# A nanobody against the methyltransferase TsaA

The surface this nanobody covers is a group of strands and their neighbouring loops on TsaA, a tRNA methyltransferase. It mixes hydrophobic side chains with polar and charged ones.

Target sequence: MSKFNFIGMVRSKFKEPIDPKEMRKEESTIVINPKYVEGLDGIAENDYLQILFYFHLSEGYELKGARSYGKPRGVFASRSSRRPSPIGVTTVELLERRDNELVVKGLDAIDGTPILDIKPYTAIMDDAQKNIEEELKKNPKTT

Starting nanobody: EVQLVESGGGLVQAGGSLRLSCVASGITISDDLVAWYRQPPGNERDWVATIFDGWTLEADSVKGRFTVSRDNAKNTLYLQMNSLEPEDTATYYCWDVGNAIWGQGTLVTVSS

Structure prediction before any mutation:
Amino acid sequence: MSKFNFIGMVRSKFKEPIDPKEMRKEESTIVINPKYVEGLDGIAENDYLQILFYFHLSEGYELKGARSYGKPRGVFASRSSRRPSPIGVTTVELLERRDNELVVKGLDAIDGTPILDIKPYTAIMDDAQKNIEEELKKNPKTT
Amino acid sequence: EVQLVESGGGLVQAGGSLRLSCVASGITISDDLVAWYRQPPGNERDWVATIFDGWTLEADSVKGRFTVSRDNAKNTLYLQMNSLEPEDTATYYCWDVGNAIWGQGTLVTVSS
Repeated sequence: MSKFNFIGMVRSKFKEPIDPKEMRKEESTIVINPKYVEGLDGIAENDYLQILFYFHLSEGYELKGARSYGKPRGVFASRSSRRPSPIGVTTVELLERRDNELVVKGLDAIDGTPILDIKPYTAIMDDAQKNIEEELKKNPKTT
Repeated sequence: EVQLVESGGGLVQAGGSLRLSCVASGITISDDLVAWYRQPPGNERDWVATIFDGWTLEADSVKGRFTVSRDNAKNTLYLQMNSLEPEDTATYYCWDVGNAIWGQGTLVTVSS
């Protein structure tokens, strides 16, 4: 039994995975189950969101890539969908909220993908370089 | 035994209608996300329709023609398929995300 609630799903023009770079160029809509719509209050104050989604069509996993033209990589050093917990995470630009719908750009999830969670992107927590820069402001060096 | 069982598939002429059923046994169908998918011959599974506890969403290719619904008293998910086209030929699966279970599928063949 799962303790996760799936709060919504993706609407996208892409029905099958393609090159994620191409997918991220297009807009997607995240449709939130109306049961959870109050959780969107204040979301439009954010320019960027982290979208956690389920690779629902992925089966099995590999802990290490298997092949010959370079060192194998461990799955946790990658964003492969074939991982023990098939969760994807992508930072997207929030373009618009329409009631229970969020129009976003930069999502690389296909049509019908279940949404686990949404978090605001904050540079202090999510961008290590930006966090380092803020620490330098608090404790500036002579140069 | 925990399972989802689809039924109601068959051969139908273009323009016809079918109603698919997905009956759960050994579990209660999840309140959150339950969906119909289809797999055309030789292709990957495509999302068809989703129901969130009475709220529904359909893929663009079937919008206006297919209707998803559920009957909690019968622990059953339905897909009403109208104005069927040859491109709707596929094996249809129900999927309960919260319980992490797929049905075995039911074949729909739409002849021209």

The target's strands contribute Met9, Arg11, Val31 and Pro114, and its loops add Phe6, Lys35, His56 and Leu57. The binder meets them with its three variable loops (CDR1, CDR2 and CDR3) and part of its framework. Numbering runs sequentially along each chain and follows no antibody scheme.

All structures and outcomes here are computed predictions, and none comes from an experiment. Each step makes one or two swaps in the working design, the best binder so far, and is compared with it.

## Step 1: Phe52→Val

The Phe52→Val variant gains predicted affinity. In CDR2, the phenylalanine lies against the target's Gly8, Met9 and Asn33, whereas the smaller valine only grazes Phe6 and Asn33.

The rest of the interface shifts too. The binder's Leu33 now reaches target Phe6 and its Asp46 reaches target Lys15, while its Tyr37 loses a hydrogen bond to the backbone of target Gly112. Removing the ring may let the binder settle more comfortably. Val52 joins the working design.

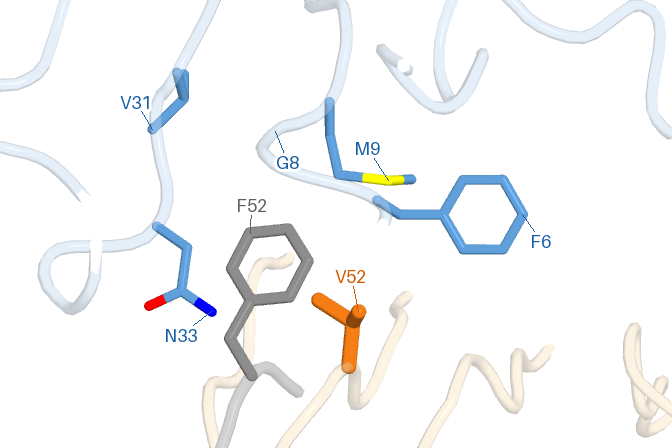
Phe52→Val near target Phe6, Gly8, Met9, Val31 and Asn33, with the old side chain gray, the new one orange and the target's residues blue. In every panel, a dashed line is a polar contact in that particular model; a bond that most other predictions lack is treated as absent in the text.

## Step 2: Leu57→Trp

Given Leu57→Trp, the binder is predicted to bind far worse. This CDR2 position rests on the target's Met9, Arg11 and Val31 with either side chain. Elsewhere, though, binder Asp46 loses target Lys15 and binder Trp55 loses target Ile32, and new packing by the binder's Tyr37 and Trp95 does not compensate. The bulky indole probably crowds the strands. Leucine stays.

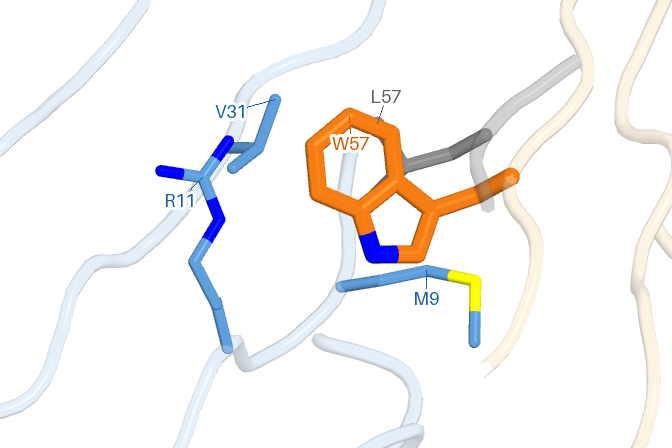
Leu57→Trp beside target Met9, Arg11 and Val31.

## Step 3: Ile29→Leu and Trp55→Phe

With Ile29→Leu and Trp55→Phe, computed affinity declines relative to the working design. Position 29, in CDR1, has no steady contact before or after. Trp55, in CDR2, spreads across the target's Gly8, Met9 and the stretch from Val31 to Pro34, but phenylalanine keeps only Val31, Asn33 and Pro34. The smaller ring is the likelier cause, although the swaps are not tested apart. Neither is kept.

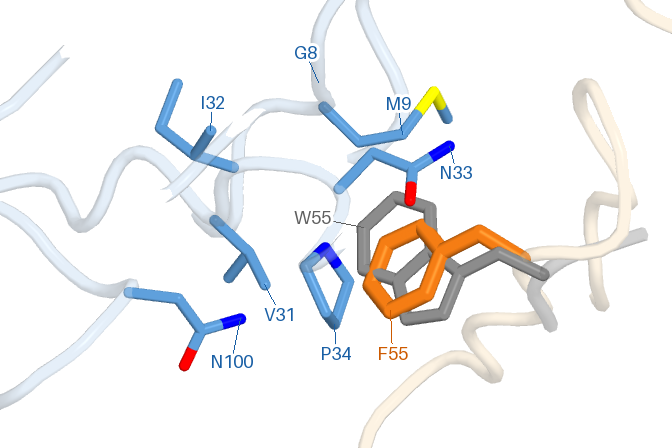
Trp55→Phe among target Gly8, Met9, Val31, Ile32, Asn33, Pro34 and Asn100.

## Step 4: Trp55→Lys and Ala59→Arg

For Trp55→Lys with Ala59→Arg, predicted binding goes down sharply. The variant cannot be placed on the target with confidence, so its contacts are unknown. Lysine replaces a broad ring with a thin, charged chain over a largely nonpolar patch. Arginine adds bulk and charge where CDR2's Ala59 only brushes target Asp111. Either could be responsible, and both are dropped.

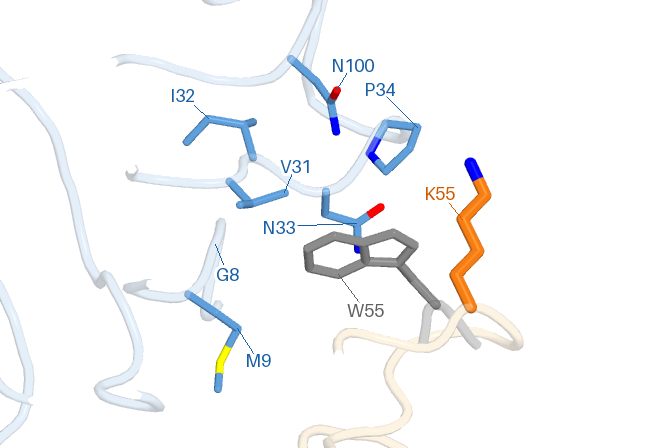
Trp55→Lys, with the variant laid onto the earlier design's pose, near target Gly8, Met9, Val31, Ile32, Asn33, Pro34 and Asn100.

## Step 5: Asp53→Gln

The Asp53→Gln variant comes out about level in predicted affinity. The CDR2 aspartate forms a salt bridge with target Lys35. Neutral glutamine gives that up and lightly touches the target's Asn5 and Tyr36, while binder Trp95 picks up target Leu57. The bridge may be worth little, as is common where water competes for both charges. Asp53 remains.

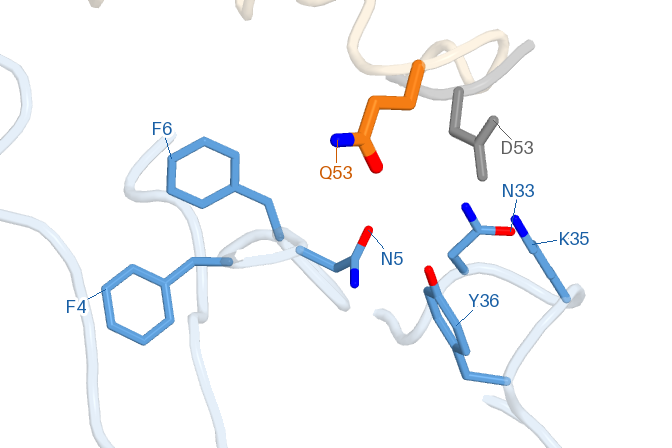
Asp53→Gln near target Phe4, Asn5, Phe6, Asn33, Lys35 and Tyr36.

## Step 6: Trp95→Phe and Gly98→His

If the binder takes Trp95→Phe and Gly98→His, it is expected to bind better. Both positions are in CDR3. Tryptophan leans on target His56, whereas phenylalanine sits against target Leu57, a natural partner for a nonpolar ring. His98 just reaches target Phe6, where glycine makes no steady contact. The gain cannot be assigned to either swap alone, and both enter the working design.

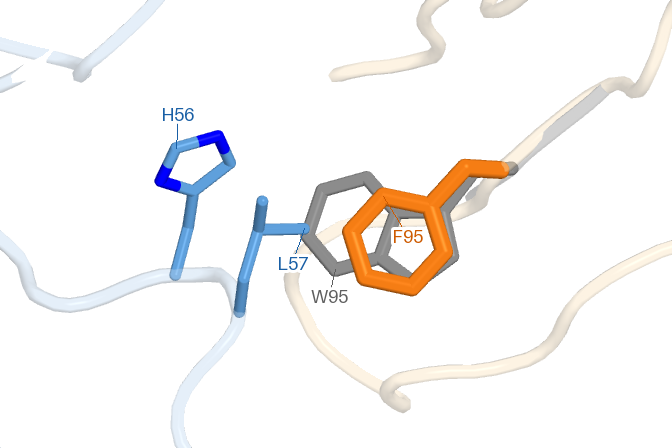
Trp95→Phe beside target His56 and Leu57.

## Step 7: Leu33→Val and Leu57→Trp

In silico, Leu33→Val with Leu57→Trp falls far below the working design in affinity, and no reliable binding pose emerges. In the working design, CDR1's Leu33 touches the target's Phe6 and Pro114, while binder Leu57 covers Met9, Arg11 and Val31. Trp57 fares badly alone in step 2, so it may explain this loss, and the effect of the shorter Val33 stays unknown. Both swaps are discarded.

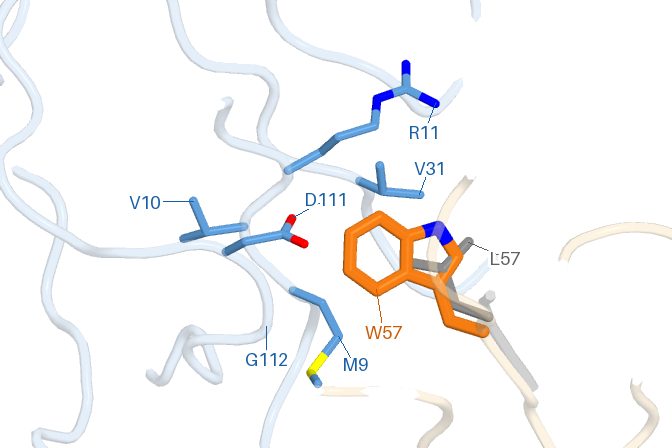
Leu57→Trp near target Met9, Val10, Arg11, Val31, Asp111 and Gly112.

## Step 8: Glu58→His

With Glu58→His, modelled binding drops steeply. Glu58, in CDR2, hydrogen-bonds to target Arg11 through its backbone, while histidine makes only glancing contact. A side-chain swap leaves the backbone atoms available, so the lost bond suggests a local shift. Removing a negative charge near the arginine may also matter. Glu58 stays.

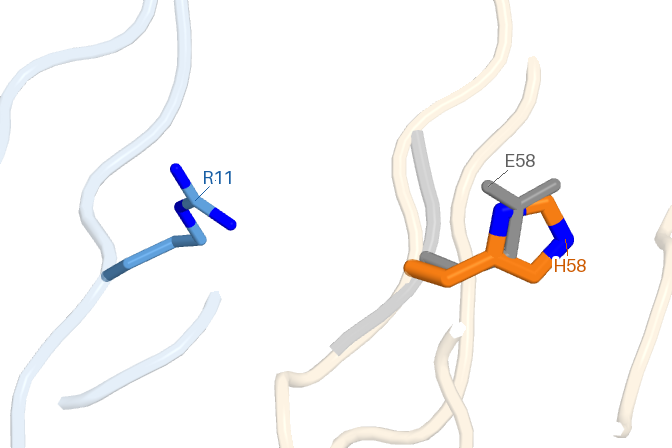
Glu58→His beside target Arg11.

## Step 9: Leu57→Val

The Leu57→Val variant shows a gain in predicted affinity. Valine keeps the contact with target Met9 but lets go of Arg11 and Val31, so extra packing is not the explanation. Taken with the tryptophan results, this suggests that space here is tight and that a compact hydrophobic side chain fits best. Val57 is carried forward.

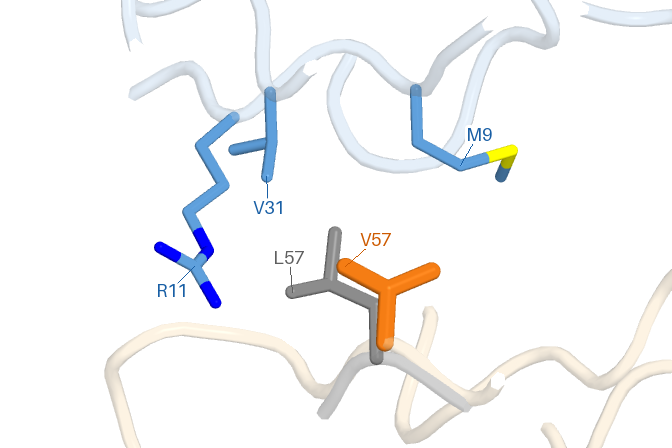
Leu57→Val beside target Met9, Arg11 and Val31.

## Step 10: Thr50→Tyr

Given Thr50→Tyr, the binder will likely bind much worse, according to the prediction. Thr50, in CDR2, rests on target Met9. Tyrosine keeps that contact and adds hydrogen bonds to the target's His56 and Gly112 backbone, and binder Asp32 and Trp47 gain interactions too.

However, binder Trp55 loses target Met9, Phe95 loses target Leu57, and Val97 loses target His56. The large ring seems to win its polar bonds by displacing useful packing around it. Threonine is retained.

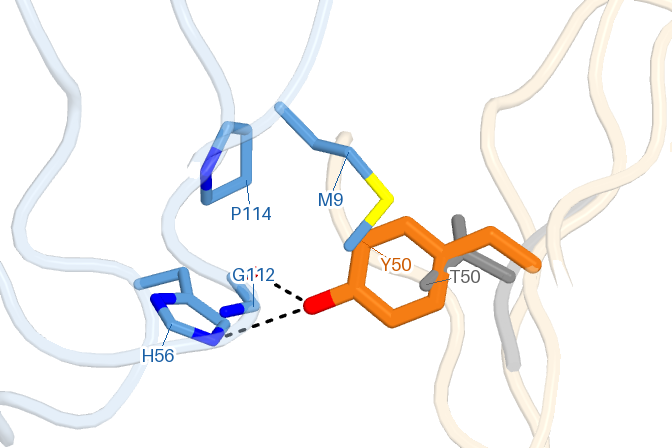
Thr50→Tyr among target Met9, His56, Gly112 and Pro114.

## Step 11: Thr50→Glu

The computed affinity of Thr50→Glu lies far below that of the working design. Glutamate touches target Met9 just as threonine does, so the contacts do not explain the drop. One plausible cost is stripping water from a carboxylate that finds no charged partner. The swap is not kept.

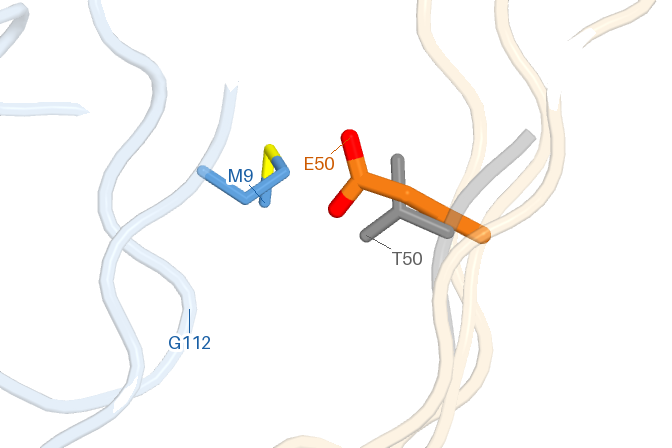
Thr50→Glu near target Met9 and Gly112.

## Step 12: Leu33→Phe

For Leu33→Phe, predicted binding stays about where it is. The ring meets the target's Phe6 and Pro114, as leucine does, while binder Val97 slips off target His56. This nonpolar spot appears to accept a larger side chain without rewarding it. Leu33 stays.

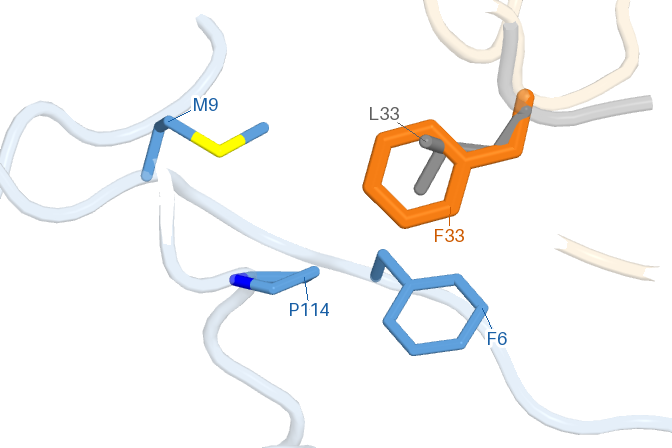
Leu33→Phe near target Phe6, Met9 and Pro114.

## Step 13: Leu33→Tyr and Phe95→Leu

The variant with Leu33→Tyr and Phe95→Leu suffers a large loss of predicted affinity. Tyr33 still lies on the target's Phe6 and Pro114, but Leu95 merely skims His56 and Leu57, giving up the ring's packing on the latter. Binder Val97 moves from target His56 to Phe6.

Since position 33 tolerates phenylalanine, the missing ring at 95 is a reasonable suspect, though tyrosine's hydroxyl could also be costly. Neither swap is adopted.

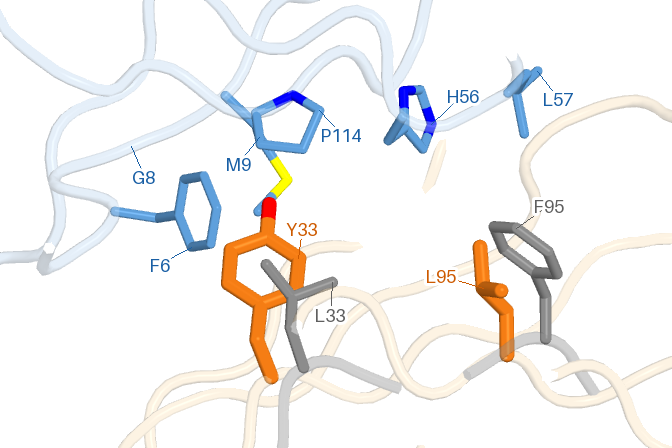
Leu33→Tyr and Phe95→Leu among target Phe6, Gly8, Met9, His56, Leu57 and Pro114.

## Step 14: Thr50→Gly

If the binder is given Thr50→Gly, it is expected to bind far worse. With no side chain, the position loses its hold on target Met9, and glycine may also loosen the local backbone. Alongside tyrosine and glutamate, this points to a site that needs filling with something small and uncharged. Thr50 remains.

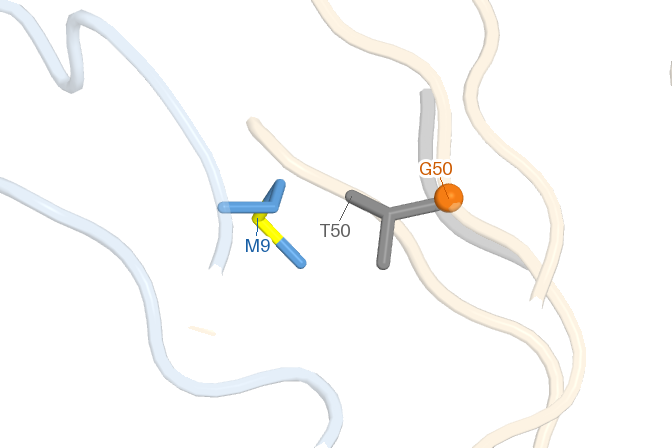
Thr50→Gly beside target Met9.

## Step 15: Leu33→Met

In silico, Leu33→Met is on par with the working design in affinity. Flexible methionine covers the same target residues, Phe6 and Pro114, and binder Val97 again loses target His56. Nonpolar contact seems to matter more here than exact shape. Leucine is kept.

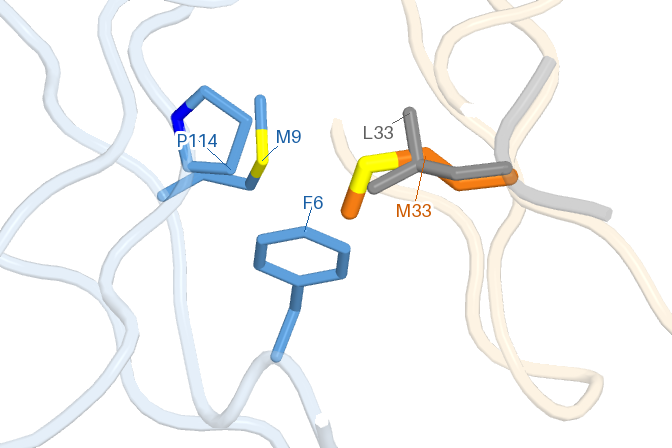
Leu33→Met near target Phe6, Met9 and Pro114.

## The resulting design

The best design overall carries Phe52→Val, Trp95→Phe, Gly98→His and Leu57→Val. It is predicted to bind far better than the starting nanobody, and its interface is modelled with confidence.

Final nanobody: EVQLVESGGGLVQAGGSLRLSCVASGITISDDLVAWYRQPPGNERDWVATIVDGWTVEADSVKGRFTVSRDNAKNTLYLQMNSLEPEDTATYYCFDVHNAIWGQGTLVTVSS

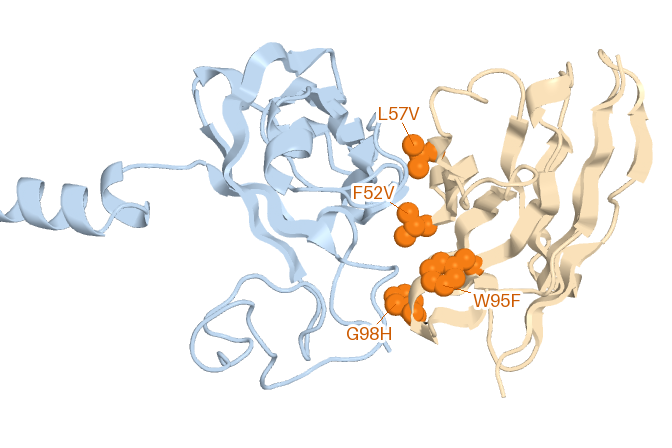
The whole final complex, with the target pale blue, the binder pale orange and the side chains that differ from the start as orange spheres.

## What this target wants from a binder

The predictions favor close, uncrowded packing around target Met9, supplied by the binder's Trp47, Thr50, Trp55 and Val57. Position 55 appears to want a broad aromatic ring that also covers target Val31 to Pro34. Position 50 does best with small, neutral threonine, and positions 52 and 57 with compact valine.

Nearby, the predictions favor Phe95 against target Leu57, a result obtained together with His98. Position 33 accepts leucine, phenylalanine or methionine against the target's Phe6 and Pro114. The framework's Tyr37 and Trp102 also meet the target's His56–Leu57 loop, though neither is varied here.

Among polar contacts, binder Glu58 is worth keeping beside target Arg11, which also forms a salt bridge with binder Asp60. The bridge from binder Asp53 to target Lys35 looks dispensable.

The predictions argue against tryptophan at binder position 57, against bulk, negative charge or glycine at 50, and against paired swaps that shrink or remove the rings at 55 or 95. On this surface, they reward a good fit more than added contacts.